Designing an antibody against an archaeal SPOR domain-containing protein

The surface in question is a patch of strands and neighboring loops, with a little helix, on a SPOR domain-containing protein from Candidatus Woesearchaeota. It mixes aromatic, aliphatic and charged side chains. The binder is an antibody Fv with heavy (HC) and light (LC) chains.

Target sequence: MTGLEKIVKGEFFIRFDEGMLKEEQARELLESAGIEIIYHYITGVYQVKVPEKDYDSAFSKLEEMKEKKYIKSIEPVYRTNAF

Starting binder: VH: QVQLVQSGAEVKKPGSSVKVSCKASGYTFSKSAMHWVRQAPGQGLEWIGYIIPEYRYIEYNQKFKDKATITADESTNTAYMELSSLRSEDTAVYYCAREGRGLDYWGQGTLVTVSS VL: DIQMTQSPSTLSASVGDRVTITCSASSSVYYLHWYQQKPGKAPKLLIYTTSNLYSGVPARFSGSGSGTEFTLTISSLQPDDFATYYCHQTNYEPLTFGQGTKVEVK

Structure prediction before any mutation:
């Protein structure tokens, strides 16, 4: 954890394997798991929000996608407490 | 209307440092990645890194990890890049560029000249 | 690092010509973009993700390709199109550009 940075609760950066999934399929998997897509970056990274309600169930679906190699990485989102 | 306005040209001596600014307007500064790209005279484009201002999430081209420091100030909608230990090979135009579907808006560029 | 190699490096053409520029990647990429740059100016985005025309870009520009081979085509060259063109991959860091293709008047 770096310096003044704080975790943004429920938000993650997700990298999919483009060789296994096209953008359409990745979006459908996230949406069907109840995971909100906040932004899709030029690098292919998705910034997502896992709902606080049923968090464990939704996050478990992300981990399952990673175990099946659809997702390459899941990283927490951090920010400073700036106004 | 998106605009990125960079600080003016700089002439620097080897071993010094320089901080280039990029003031953004016309979009939500905090939510979009801001990239830095350089172009040496007569050469192509070289990606330096990016920042996502709200999160201070930063990625660097490994080549520039010990050369460049990318920061942002959300209160002024301004991104910065500081270059340290300047050498003549660092002479280039430095661009900031906003991330959309590609790098869709670019600053006008800042010429940094490093000479004795 | 993924090397992006453009061909040709320089191309002489006349207004009305069909112009094709190629970009070869050293490894397969999906996120491939094209930029136009004129002397003394910042690059402008033309095409994002292989084939999507950016807003405000003339329809004579098109992109195609997949894997390691990509093309930018200008169907009928106009005076405004004499410039240098760059491909750019954003799949893998560092986000590398091609070396550029200069399209100049014949």
């Amino acid at each position: 954890m770096t310096g003044l940075e704080k975790i943004v609760k429920g938000e993650f950066f997700i990298r999919f394997d483009e060789g296994m999934l096209k953008e359409e399929q990745a979006r459908e998997l996230l949406e069907s798991a109840g995971i909100e897509i906040i932004y899709h970056y030029i690098t292919g990274v998705y910034q997502v929000k896992v709902p606080e309600k049923d968090y464990d169930s939704a996050f478990s679906k992300l981990e399952e996608m990673k175990e099946k190699k659809y997702i390459k990485s899941i990283e927490p989102v951090y920010r400073t407490n700036a106004f | 209307q998106v605009q990125l306005v960079q600080s003016g040209a700089e002439v620097k001596k080897p071993g010094s440092s320089v901080k280039v600014s990029c003031k953004a307007s016309g979009y939500t500064f905090s939510k979009s990645a801001m990239h830095w790209v350089r172009q040496a005279p007569g050469q192509g484009l070289e990606w330096i890194g990016y920042i996502i201002p709200e999160y201070r999430y930063i990625e660097y081209n490994q080549k520039f990890k010990d050369k460049a420091t990318i920061t942002a100030d959300e209160s002024t909608n301004t991104a910065y890049m500081e270059l340290s230990s300047l050498r003549s090979e660092d002479t280039a135009v430095y661009y900031c560029a906003r991330e959309g579907r590609g790098l869709d808006y670019w600053g006008q560029g800042t010429l940094v000249t490093v000479s004795s | 690092d993924i090397q992006m190699t453009q061909s040709p490096s320089t191309l002489s053409a006349s207004v009305g010509d069909r112009v094709t520029i190629t970009c070869s990647a050293s490894s397969s990429v999906y996120y491939l973009h094209w930029y136009q740059q004129k002397p003394g100016k910042a690059p402008k985005l033309l095409i994002y993700t292989t084939s999507n025309l950016y807003s405000g870009v003339p329809a004579r520009f098109s992109g195609s390709g997949s894997g390691t081979e990509f093309t930018l085509t200008i169907s009928s060259l106009q005076p405004d199109d004499f410039a240098t063109y760059y491909c750019h991959q954003t799949n893998y860091e560092p986000l590398t550009f091609g070396q550029g293709t200069k399209v100049e008047v014949k």

However believable, the structures and binding outcomes here are computational predictions, not measurements. Numbering runs sequentially along each chain, and residues without HC or LC belong to the target. Each design is compared with the parent sequence, the best so far. The first parent has no reliably modelled position on the target, so its contacts are unknown.

Problem: What does LC Thr90Trp, a much larger side chain in CDR-L3, do?

Solution: It ranks lower. The binding mode stays uncertain, leaving no contacts to explain why.

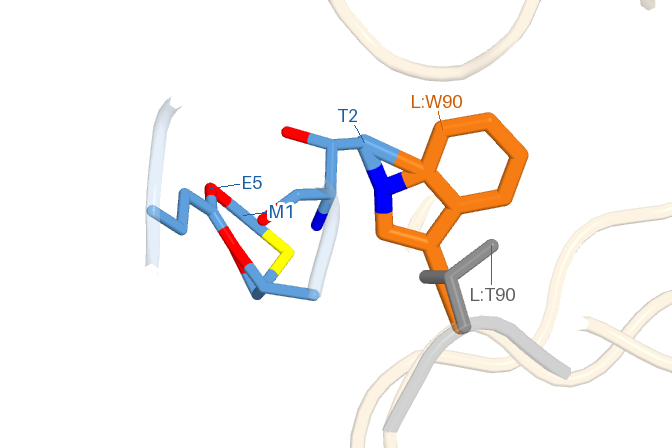
LC Thr90Trp with target Met1, Thr2 and Glu5, showing the old side chain in gray, the new in orange and the target in blue. Here and below, any dashes link polar atoms that lie close in one sampled model; the description keeps to bonds found in a majority of the models.

Problem: HC Gly100Arg puts a long cation in CDR-H3. How does it fare?

Solution: Computed binding goes down, again without a dependable model to interpret.

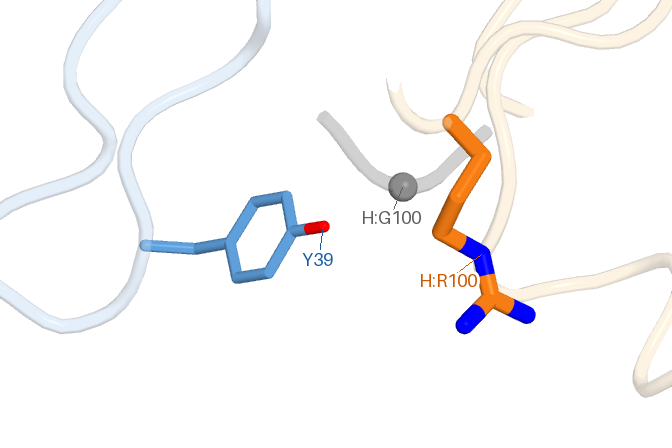
HC Gly100Arg with target Tyr39.

Problem: What if CDR-L1 trades an aromatic ring for a branched chain, with LC Tyr31Leu?

Solution: This is expected to hurt. The antibody's placement remains unresolved, and so does the cause.

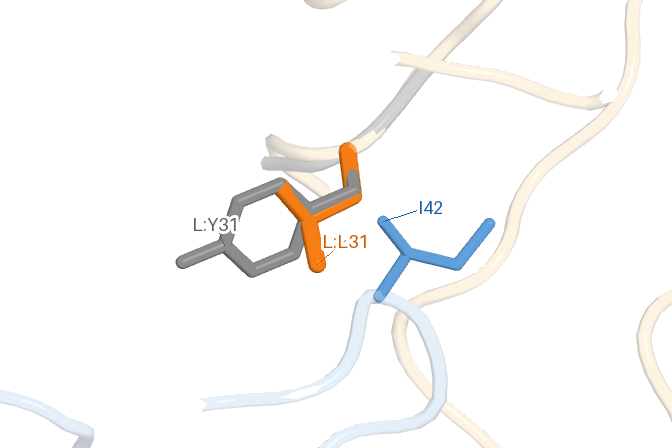
LC Tyr31Leu with target Ile42.

Problem: LC Thr90Ser keeps a hydroxyl and drops a methyl. Does that matter?

Solution: The calculation disfavors it, and still offers no trustworthy contacts.

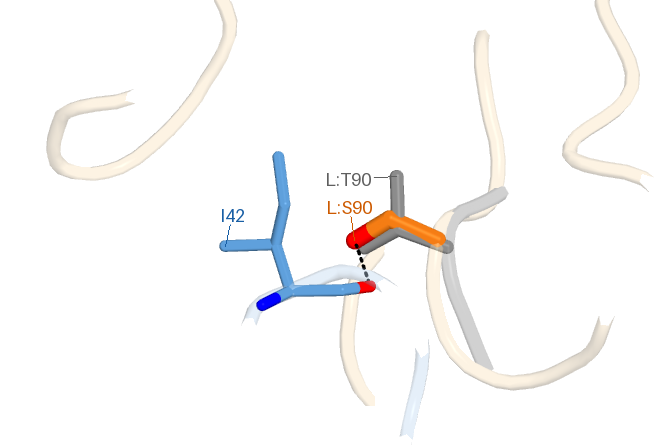
LC Thr90Ser with target Ile42.

Problem: What comes of HC Gly102Leu, which adds a hydrophobic side chain to CDR-H3?

Solution: It is predicted to improve binding and becomes the parent sequence. A credible complex now appears, with the leucine against target Ile42. Covering that nonpolar side chain, which glycine can hardly do, probably helps anchor the loop.

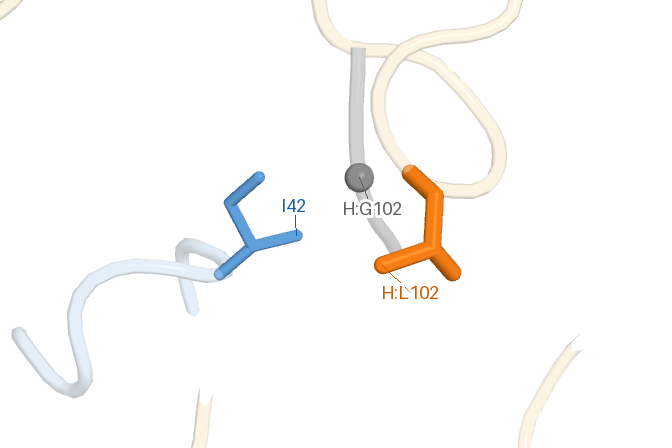
HC Gly102Leu with target Ile42.

Problem: HC Glu59 forms a salt bridge with target Arg15, and LC Leu95 rests on Ile42 and Thr43. What about HC Glu59Asp + LC Leu95Phe?

Solution: Computed binding drops sharply, and the complex is no longer well defined. Aspartate may fall short of the arginine, or phenylalanine may crowd Ile42, but the pair cannot be separated.

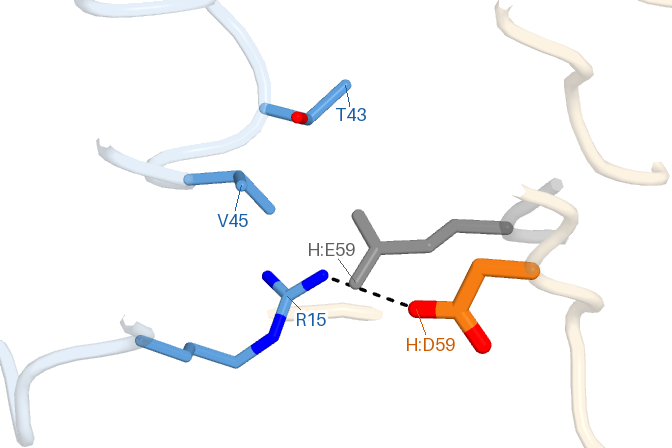
HC Glu59Asp with target Arg15, Thr43 and Val45.

Problem: HC Ile52 lies against target Phe13 and Tyr41, and LC Tyr30 against Lys22. How does HC Ile52Lys + LC Tyr30Met compare?

Solution: It ranks lower. The lysine contacts Tyr39 and Tyr41 and hydrogen bonds to Gln47, while the methionine touches Leu21 and Lys22. Despite some new contacts nearby, HC Tyr55 loses Phe13 and its Gln47 hydrogen bond, and HC Glu54 loses its salt bridge to Arg79. A charge may disturb this aromatic patch, though neither substitution is isolated.

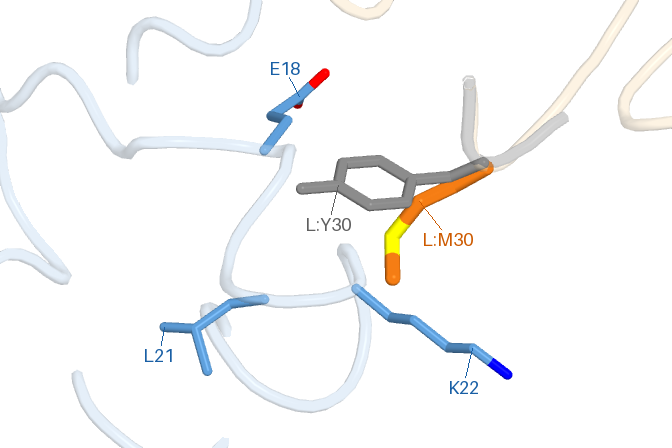
LC Tyr30Met with target Glu18, Leu21 and Lys22.

Problem: What happens when LC Tyr30Glu alone replaces the ring beside target Lys22?

Solution: The calculation strongly favors it, making this the parent sequence. The glutamate still lies against Lys22. Opposite charges plausibly suit each other here, although no salt bridge is modelled. Elsewhere, HC Arg56 gains a hydrogen bond to Thr80 and LC Tyr92 one to the Glu18 backbone, so better overall seating may contribute.

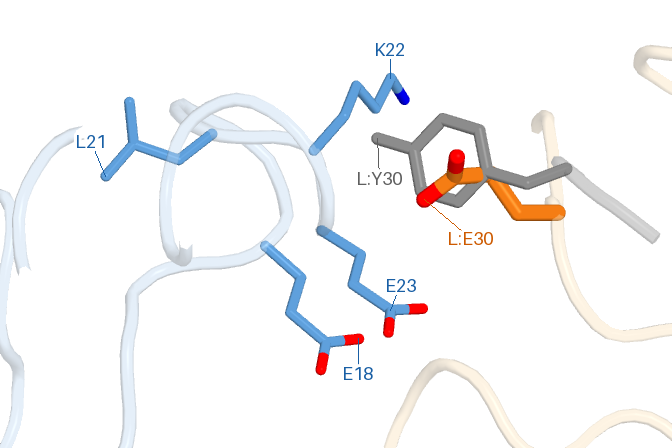
LC Tyr30Glu with target Glu18, Leu21, Lys22 and Glu23.

Problem: HC Glu99 contacts target Tyr41 and Ile42 and hydrogen bonds to the Ile42 backbone. What is the effect of HC Glu99Met?

Solution: It is expected to hurt badly, and the antibody loses its reliable placement. Methionine has similar length but no carboxylate, which probably leaves that backbone group without a partner.

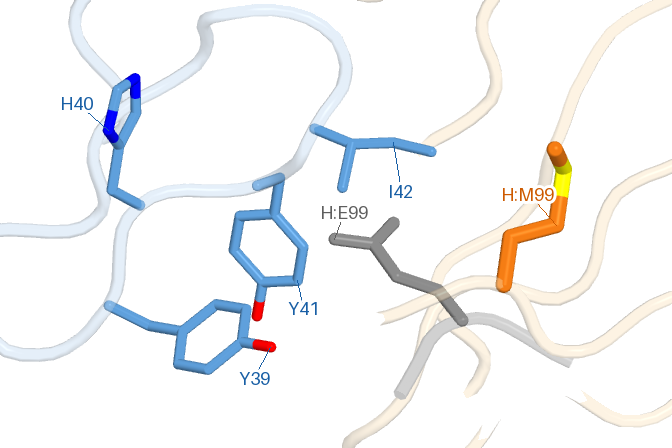
HC Glu99Met with target Tyr39, His40, Tyr41 and Ile42.

Problem: LC Tyr31 touches target Glu23 and hydrogen bonds to it. What does removing the hydroxyl with LC Tyr31Phe do?

Solution: Computed binding goes down. The ring still meets Glu23, but the hydrogen bond is gone, as is the one from LC Tyr92 to Glu18. The hydroxyl seems to matter, consistent with the earlier leucine result.

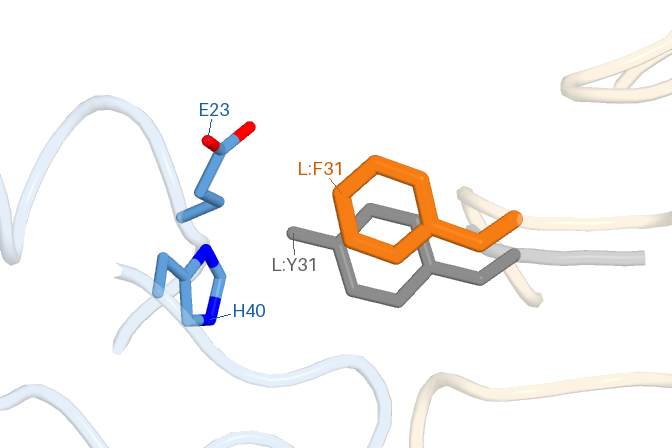
LC Tyr31Phe with target Glu23 and His40.

Problem: HC Tyr57 covers target Phe13 and Val45, and HC Leu102 meets Ile42. Where does HC Tyr57Arg + HC Leu102Tyr rank?

Solution: Far lower. The antibody shifts, the arginine keeps only Phe13, and the tyrosine just grazes Ile42. Also lost are the HC Ile52 contact with Phe13, the HC Arg56 hydrogen bond to Thr80 and the HC Glu59 salt bridge to Arg15. Both substitutions alter nonpolar packing, and either could be responsible.

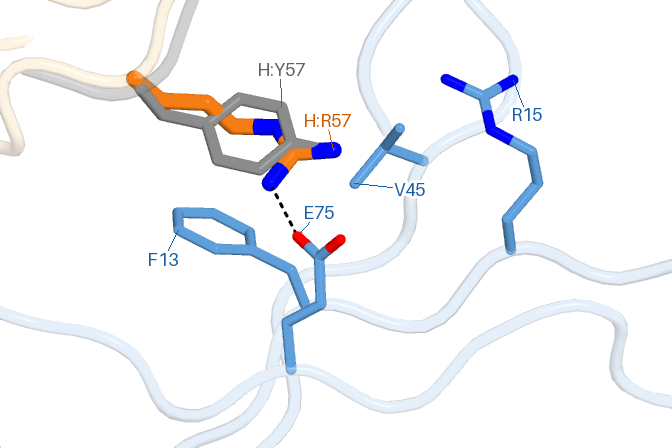
HC Tyr57Arg with target Phe13, Arg15, Val45 and Glu75.

Problem: HC Glu99Asp keeps the charge of the residue hydrogen bonded to the target Ile42 backbone but shortens it. What follows?

Solution: It is predicted to impair binding severely, and no convincing complex forms. Together with the methionine result, this suggests that the site needs both the carboxylate and glutamate's reach.

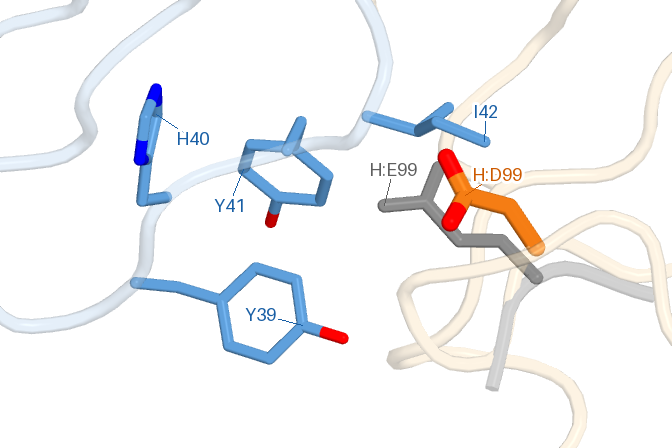
HC Glu99Asp with target Tyr39, His40, Tyr41 and Ile42.

Problem: HC Arg56 touches and hydrogen bonds to target Thr80. LC Glu93 contacts Arg15 and Thr43, forming a salt bridge with the arginine. What does HC Arg56Asn + LC Glu93Phe do?

Solution: Computed binding goes up, and both substitutions enter the parent sequence. The asparagine touches Thr80 without the hydrogen bond. The phenylalanine lies against Arg15 and Thr43, and its backbone hydrogen bonds to Glu18, while LC Tyr92 loses its bond to that residue. HC Glu54 gains backbone hydrogen bonds with Thr80, though HC Lys31 now sits near the like charge of Arg79. Ring packing and the new bonds may outweigh the lost salt bridge, but neither substitution can be credited alone.

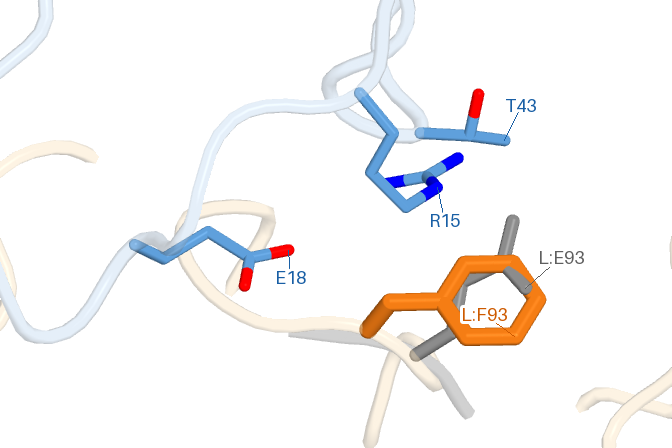
LC Glu93Phe with target Arg15, Glu18 and Thr43.

Problem: HC Gly100 only brushes target Tyr39, as LC Thr90 does Ile42. How does HC Gly100Val + LC Thr90Trp fare?

Solution: It is strongly disfavored by the calculation, and the binding mode becomes uncertain. Light contact need not mean spare room, and either larger residue might distort its loop. Since LC Thr90Ser also ranks lower, bulk cannot be the whole story at that position.

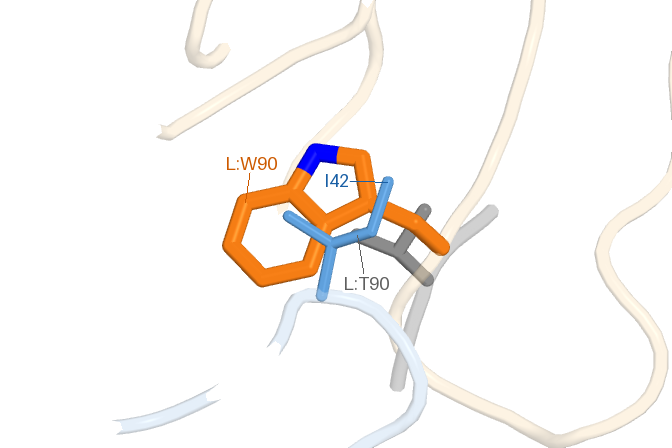
LC Thr90Trp with target Ile42.

Problem: HC Tyr55 contacts target Phe13, Gln47, Val77 and Arg79, and hydrogen bonds to Gln47. What changes with HC Tyr55Gln?

Solution: Computed binding falls steeply, leaving no dependable placement. Glutamine can form hydrogen bonds, but probably cannot replace the broad ring among these side chains.

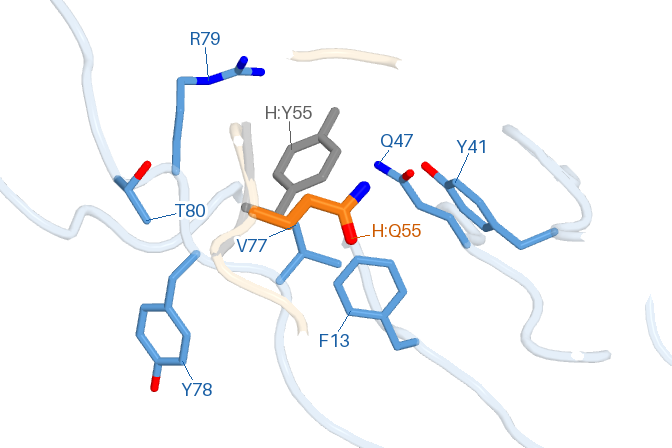
HC Tyr55Gln with target Phe13, Gln47, Val77 and Arg79.

Problem: HC Leu103 also sits against target Ile42. What does HC Leu103Tyr bring?

Solution: The design ranks much lower and has no well-defined complex. A longer, rigid ring probably fits poorly among the residues surrounding Ile42.

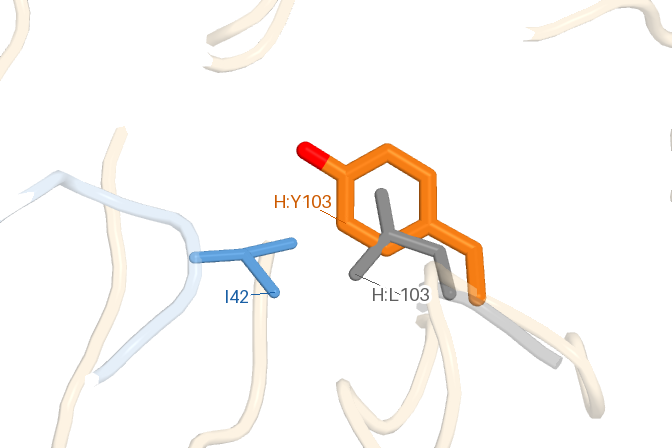
HC Leu103Tyr with target Ile42.

The best design overall carries HC Arg56Asn + HC Gly102Leu + LC Tyr30Glu + LC Glu93Phe. It ranks far above the start, and its interface is predicted with confidence.

Final binder: VH: QVQLVQSGAEVKKPGSSVKVSCKASGYTFSKSAMHWVRQAPGQGLEWIGYIIPEYNYIEYNQKFKDKATITADESTNTAYMELSSLRSEDTAVYYCAREGRLLDYWGQGTLVTVSS VL: DIQMTQSPSTLSASVGDRVTITCSASSSVEYLHWYQQKPGKAPKLLIYTTSNLYSGVPARFSGSGSGTEFTLTISSLQPDDFATYYCHQTNYFPLTFGQGTKVEVK

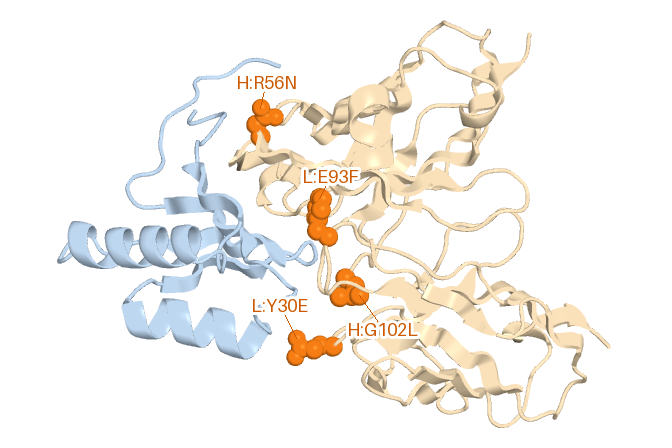
The whole final complex, with the target pale blue, the binder pale orange and side chains that differ from the start as orange spheres.

The predictions favor a close-fitting cover for target Ile42, built from HC Leu102, HC Leu103, HC His35 and LC Leu95, with HC Glu99 reaching its backbone. On the strands, they favor the ring of HC Tyr55 at Phe13 and Gln47, with HC Ile52 and HC Tyr57 supplying further nonpolar packing.

Around these sites, the preferred design places acids near target cations: LC Glu30 by Lys22, HC Glu59 at Arg15 and HC Glu54 at Arg79. It keeps the LC Tyr31 hydroxyl for Glu23 and accommodates LC Phe93 against Arg15. The calculations argue against shortening or neutralizing HC Glu99, removing the HC Tyr55 ring and adding aromatic bulk around Ile42. More tentatively, since the evidence comes from paired substitutions, they discourage positive charges beside Phe13.